Substitutions in an antibody Fv against a cold shock domain-containing protein

The target is a cold shock domain-containing protein from a Thermomicrobiales bacterium.

Target sequence: MQRAVAAAPRVDSSTLPVGTGIVDRFDEVKGFGFIRQSAGGSDVFFHQSSVRGVRPRVGDEVEFRLGQGEKGPRGEEVRVLLNNEDYY

Starting Fv, with heavy chain (HC) and light chain (LC) each numbered sequentially: VH: EVQLQESGPGLVKPGGSLSLSCAASGFTFSRREMSWVRQTPERGLEWVAYIAPISGATYAPSTVKGRFTVSRDNAKNTLYLQMNSLTSEDTAVYYCAAHQRGSSRGLKYWGQGTLVTVSS VL: DIQMTQSPASLSASVGDRVTITCRASENVYEYLAWYQQKPGKSPKLLVYNASTLQEGVPSRFSGSGSGTDFSLTISSLQPEDFATYYCQHSRSSRYTFGSGTKLEIK

Co-folded model of the target and the binder:
């Protein structure tokens, strides 16, 4: 069993709670934005390098991992939520 | 043109249940945050439910939590409010409202309101 | 729940007056505060969002200010169509508590 090589990917899935929210601001030039958390709390900063999949726009609902940065809450693994109608 | 139109029975006895619906048109309903707001002359406007566009996450104030359930059917462009264990304190005009998109968080579009009366 | 304390509960004023209505949040809501106008028999109308941003189509005599917990709405020169009830509402999260309202009446 080779368990020793799996440590890095498990940190993101095991240590950070999942949140949802609405993208409130997104600076396309500087590549960062803020998420209004659906459950409440402070707005969540995210950098475009943390985005998975489709590029978020202001008003999109996203799912994210809630982490902590130097200046407050930070979003990791940010993913735009799509409904079935968006695929057709 | 954006339109929100509430419907529902309107009269119920204390302890009873009532379901409201709201038909939406003129915007992409499936990507819009929605809320229910009620109003009486004595208490003014009171937010009673929120529902997220896609995840369907819901939030409500402590006054109605556990008794009111908001839901949506994105295929039918319809918002719902299930109200249980009603008391006379729940008598009000009920509005369907859509949040403005973008950086605003305000309630941009409102229905005409529907009167719910809880009385013996 | 964040409580919103709005004052005064009612206000009498004359056309041309400058009026100010206040709203206080029990917790920091940053700039996430909206103002609504409601006339008898009508649904509420969004006037101001994010504390100070006027909604499109709202006359420039309306202005909002404040941040954190203390907010105000000012009408610089009251017009006959401005006699209405005004509500504040925080929008910090997916919870949207209203103030109790201020009824603005003609003197």
């Amino acid at each position: 069993m080779q368990r020793a090589v799996a440590a890095a990917p498990r940190v993101d899935s095991s240590t950070l709670p999942v949140g949802t929210g609405i993208v409130d601001r997104f600076d396309e030039v500087k590549g960062f934005g803020f998420i209004r958390q659906s459950a409440g709390g402070s707005d969540v900063f995210f950098h475009q390098s943390s985005v998975r999949g489709v590029r978020p726009r202001v008003g999109d609902e996203v799912e994210f991992r809630l982490g902590q940065g130097e200046k407050g809450p930070r979003g990791e693994e940010v993913r735009v939520l799509l409904n079935n109608e968006d695929y057709y | 043109e954006v339109q929100l139109q509430e419907s529902g029975p309107g009269l119920v006895k204390p302890g009873g249940s009532l379901s409201l619906s709201c038909a939406a048109s003129g915007f992409t309903f499936s990507r819009r945050e929605m809320s229910w707001v009620r109003q009486t002359p004595e208490r003014g406007l009171e937010w009673v439910a929120y529902i997220a566009p896609i995840s369907g996450a819901t939030y409500a104030p402590s006054t109605v939590k556990g008794r009111f359930t908001v839901s949506r059917d994105n295929a039918k462009n319809t918002l719902y409010l299930q109200m249980n264990s009603l008391t006379s304190e729940d008598t009000a005009v009920y509005y369907c409202a859509a949040h403005q998109r973008g950086s605003s968080r305000g309630l941009k579009y409102w229905g005409q309101g529907t009167l719910v009366t809880v009385s013996s | 729940d964040i409580q919103m304390t709005q004052s005064p509960a009612s206000l009498s004023a004359s056309v041309g007056d400058r009026v100010t209505i206040t709203c206080r949040a029990s917790e920091n809501v940053y700039e996430y505060l909206a103002w609504y106008q409601q006339k008898p028999g009508k649904s509420p109308k969004l006037l101001v969002y994010n504390a100070s941003t006027l909604q499109e189509g709202v006359p420039s005599r309306f202005s909002g200010s404040g941040s954190g917990t203390d907010f105000s709405l000012t009408i610089s020169s009251l017009q006959p169509e401005d006699f209405a009830t005004y509500y504040c509402q925080h929008s910090r999260s997916s919870r949207y508590t209203f103030g109790s309202g201020t009824k603005l009446e003609i003197k």

All structures and binding effects described here are computed, not measured.

The first mutant is LC R92K+R95Y, in CDR-L3. LC R92 grazes target R36, G41 and S42, and LC R95 grazes target A39. The pair is predicted to be tolerated, with binding about the same, so the starting design remains the parent sequence. Neither new residue makes a lasting contact, which suggests that the arginines' contacts are dispensable.

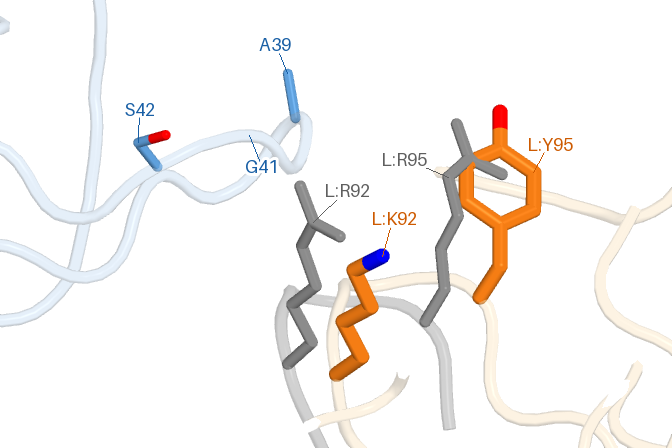
LC R92K+R95Y near target A39, G41 and S42, with old side chains gray, new ones orange and target residues blue. Only one of the repeated predictions is pictured each time, with dashes for its possible hydrogen bonds; the description keeps to bonds found in a majority of the models.

Next comes HC I54H + LC Y32R. HC I54, in CDR-H2, makes a backbone hydrogen bond to target E61 and rests against target L81, L82 and N83. LC Y32, in CDR-L1, hydrogen-bonds to target R25. Predicted binding is much weaker. The histidine keeps the backbone bond but packs only against target L81. The arginine forms salt bridges with target D24 and D43 but lies near target R25 and R36, and HC R105 loses its bridge to target D43. Poorer hydrophobic packing and crowded positive charge may both contribute.

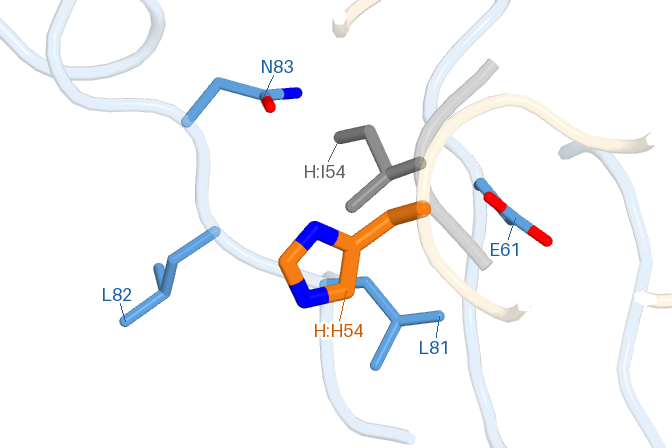
HC I54H with target E61, L81, L82 and N83.

HC I54W puts a large aromatic side chain in place of the same isoleucine beside the target's leucines. This is predicted to be severely damaging, and the complex cannot be modelled reliably. A plausible inference is that the site suits a compact aliphatic group better than a ring.

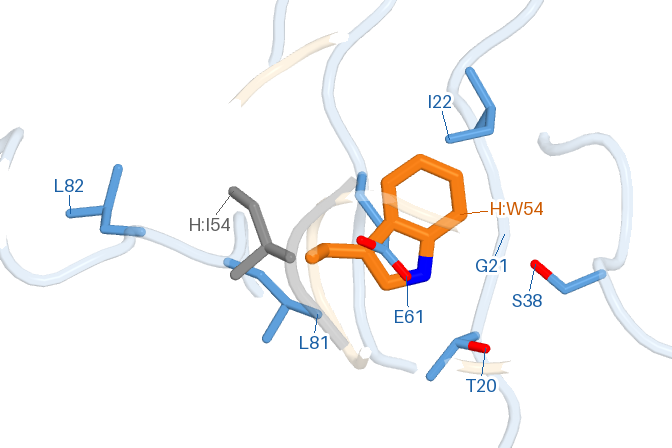
HC I54W laid onto the parent's pose, with target residues including I22, E61, L81 and L82.

LC R92K+R95D returns to the two arginines that brush the target's R36 to S42 stretch. The pair is predicted to be advantageous, and this mutant becomes the parent sequence. LC K92 only grazes target G41 and LC D95 has no persistent partner, so contacts do not explain the gain. The first mutant also carries LC K92, which points to the aspartate, at least alongside that lysine. It may act through the loop's charge or shape.

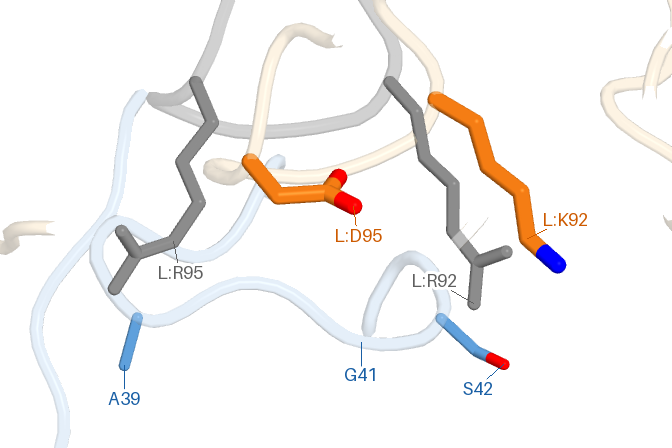
LC R92K+R95D near target A39, G41 and S42.

HC Y59H changes a CDR-H2 tyrosine that, in this parent, lightly touches target S38 and A39. Predicted binding is stronger, and the substitution is carried forward. The histidine hydrogen-bonds to the backbone of target A39 and packs against target A39 and G40. Nearby, LC S93 shifts from target G40 to G41, while LC S94 loses its bond to the target S38 backbone and HC R31 its salt bridge to target D60. The smaller ring may fit more closely against this target loop, whose small residues leave the backbone accessible.

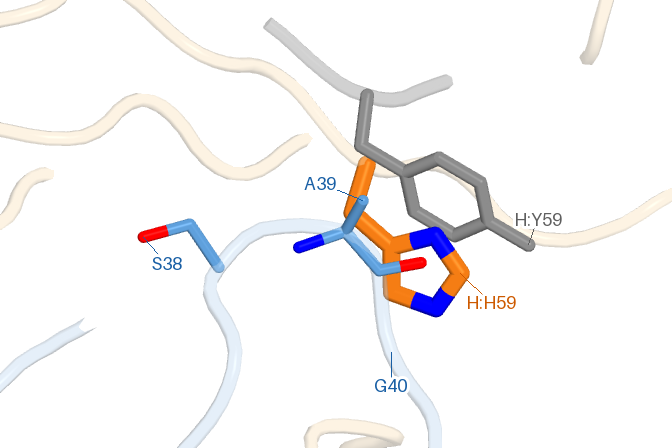
HC Y59H with target S38, A39 and G40.

HC S55A removes the hydroxyl from a CDR-H2 serine that lies against target T20 and hydrogen-bonds to target E61 through both backbone and side chain. The result is far weaker predicted binding, with no dependable placement of the Fv. Alanine cannot donate a side-chain hydrogen bond to the carboxylate, so that bond is probably an important anchor.

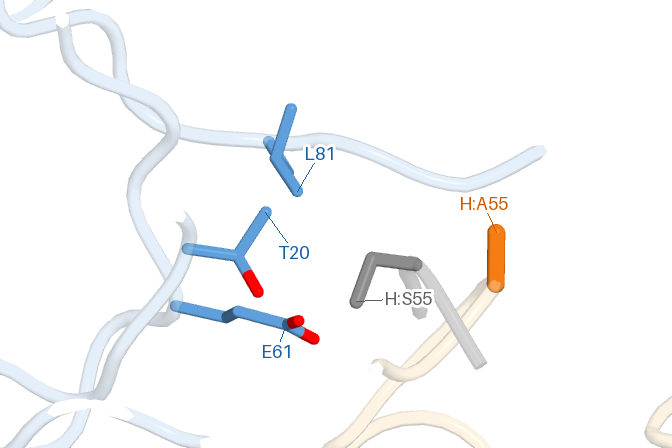
HC S55A laid onto the parent's pose, with target T20, E61 and L81.

HC P53L+S55A removes the same hydroxyl and also replaces a proline that sits against target I22 and E61. The combination is predicted to be severely damaging, and again no trustworthy complex emerges. Leucine does not rescue the alanine substitution, but its own effect is unknown, since HC S55A alone is enough for a large loss.

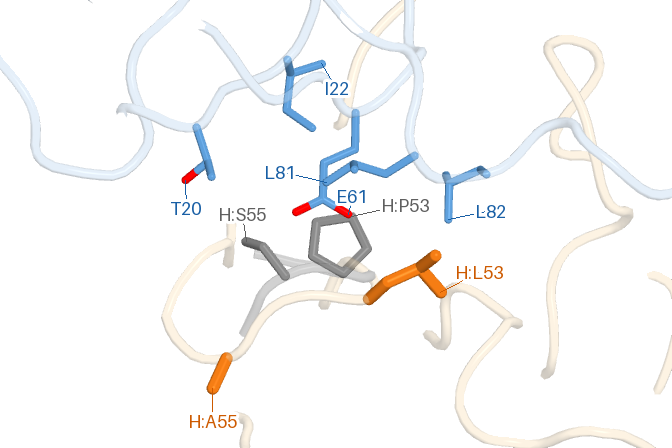
HC P53L+S55A with target T20, I22, E61, L81 and L82.

HC T58G removes a CDR-H2 side chain at a position that only skims target S38 and A39. Binding is predicted to be weaker. The glycine still skims target S38, and so small a change in contacts explains little. Glycine may instead loosen the backbone that positions the neighbouring residues.

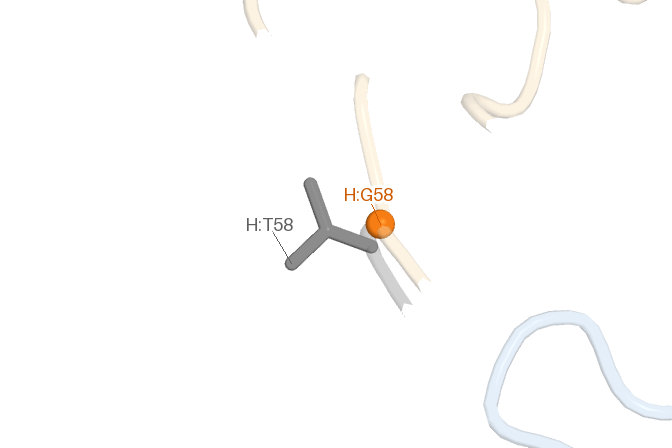
HC T58G, with no target residue close enough to be drawn.

In HC S30N+A57Q, the original CDR-H1 serine hydrogen-bonds to target E85, and the CDR-H2 alanine has marginal contact with target T20 and S38. Predicted binding is essentially unchanged, and the parent sequence is kept. The asparagine packs against target N83, and the glutamine against target S38 and A39. New packing may offset the lost hydrogen bond, or neither may matter much.

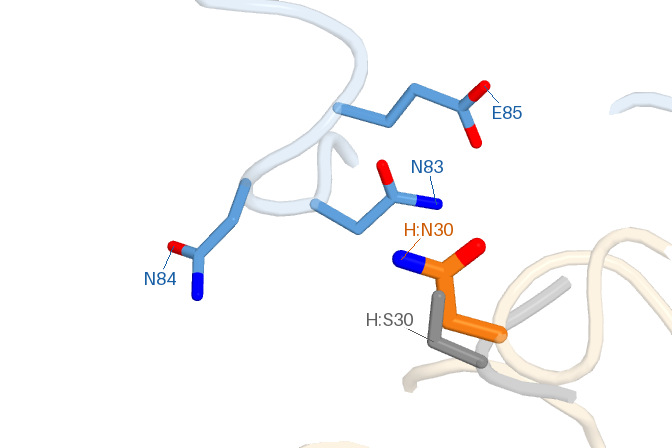
HC S30N with target N83, N84 and E85.

HC S55T + LC S93T adds a methyl group to each of two serines. HC S55 bonds to target E61, while LC S93 lies against target G41 and shares a backbone-to-backbone hydrogen bond with it. Together the substitutions are predicted to be damaging. HC T55 retains its bonds, but LC T93 keeps only the packing, and HC H59 loses its bond to target A39 and its contact with target G40. The losses cluster on one target loop, suggesting that a branched residue at LC 93 disturbs the fit there.

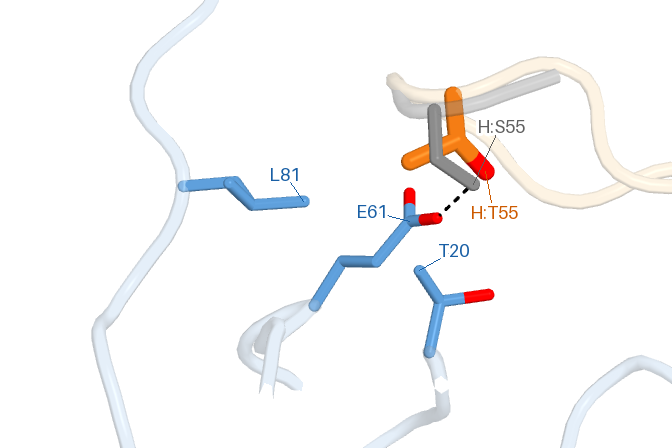
HC S55T with target T20, E61 and L81.

HC R105L replaces a CDR-H3 arginine that forms salt bridges with target D24 and D43 and lies against the like-charged target R36. Predicted binding weakens. Leucine finds no steady partner. Pairing with the two aspartates apparently outweighs any repulsion from the target's arginine.

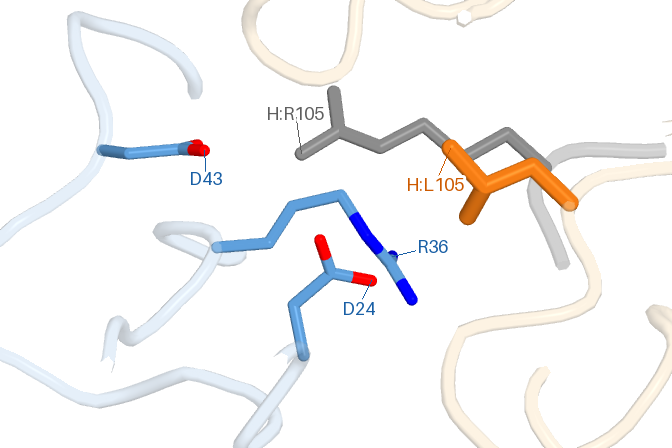
HC R105L with target D24, R36 and D43.

HC S55T now appears alone, at the serine that contacts target T20 and E61. It is predicted to be tolerated, with no clear gain, so the parent sequence stands. Threonine preserves both hydrogen bonds and adds packing against target E61. Set beside alanine, this supports a need for the hydroxyl. It also implicates LC S93T, alone or in combination, in the double threonine mutant's loss.

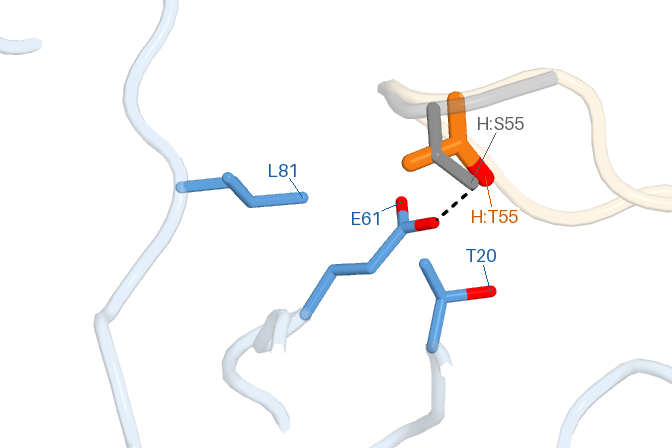
HC S55T alone, with target T20, E61 and L81.

HC H59Y + LC Y32R reverts the histidine that contacts target A39 and G40 and replaces the tyrosine bonded to target R25. This mutant has much weaker predicted binding. HC Y59 still bonds to the target A39 backbone, and LC R32 bridges to target D24 and D43, close to target R36. LC S93 slips from target G41 back to G40, HC Y50 loses its packing against target S38, and LC S94 loses its bond to the target Q37 backbone. The reversion probably accounts for part of the loss. Both mutants with LC R32 fare badly despite new salt bridges, although neither isolates it.

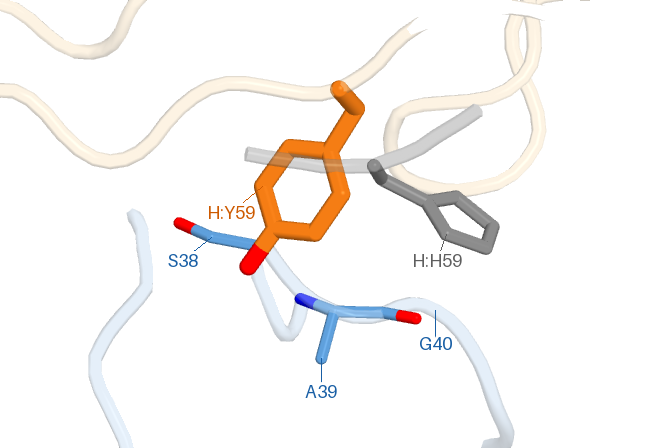
HC H59Y with target S38, A39 and G40.

HC A57D+R105Y alters the alanine near target T20 and S38 and the arginine paired with target D24 and D43. The pair is predicted to be highly damaging, and the binding arrangement is too uncertain to read contacts from. Tyrosine cannot replace the salt bridges, and aspartate may be costly to shield from water, but their shares cannot be separated.

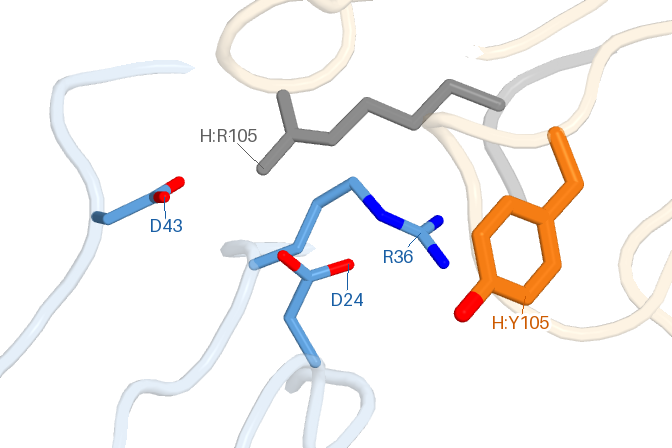
HC R105Y laid onto the parent's pose, with target D24, R36 and D43.

HC H59Y+R105L changes the histidine on target A39 and G40 along with that same salt-bridging arginine. Predicted binding is far weaker, and no reliable complex is obtained. Each new residue is less favorable than the parent's when compared singly, so their costs probably accumulate.

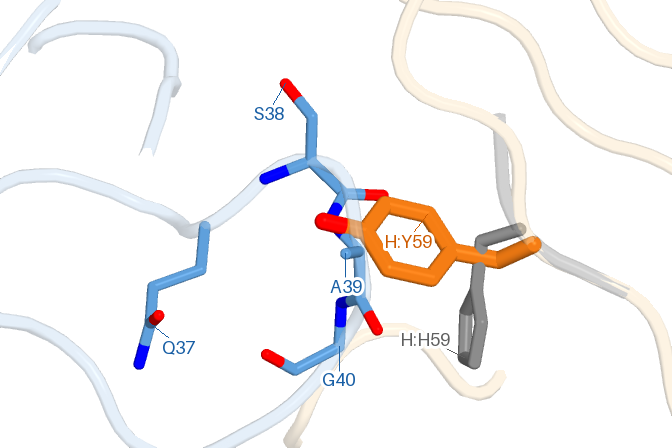
HC H59Y laid onto the parent's pose, with target Q37, S38, A39 and G40.

The best design overall is HC Y59H + LC R92K+R95D. Its predicted binding is stronger than that of the starting Fv, and its interface is modelled with confidence.

Final sequence: VH: EVQLQESGPGLVKPGGSLSLSCAASGFTFSRREMSWVRQTPERGLEWVAYIAPISGATHAPSTVKGRFTVSRDNAKNTLYLQMNSLTSEDTAVYYCAAHQRGSSRGLKYWGQGTLVTVSS VL: DIQMTQSPASLSASVGDRVTITCRASENVYEYLAWYQQKPGKSPKLLVYNASTLQEGVPSRFSGSGSGTDFSLTISSLQPEDFATYYCQHSKSSDYTFGSGTKLEIK

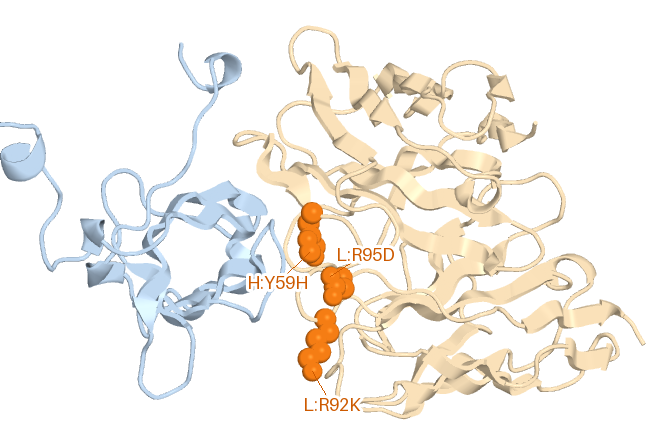
The final complex, with the target pale blue, the Fv pale orange and the side chains that differ from the start as orange spheres.

The predictions favor a binder that holds target E61 and its neighbours through CDR-H2, with a hydroxyl from serine or threonine at HC 55 and a compact hydrophobic isoleucine at HC 54 against target L81 and L82. They favor arginine at HC 105 to pair with target D24 and D43. Along the target's A39 to G41 loop, they prefer histidine to tyrosine at HC 59 and probably a small serine at LC 93. Lysine at LC 92 with aspartate at LC 95 also helps, despite little direct contact.

The changes to avoid are tryptophan at HC 54, loss of the HC 55 hydroxyl, glycine at HC 58 and loss of the positive charge at HC 105. Histidine at HC 54 and arginine at LC 32 are also suspect, though the evidence comes only from combined substitutions.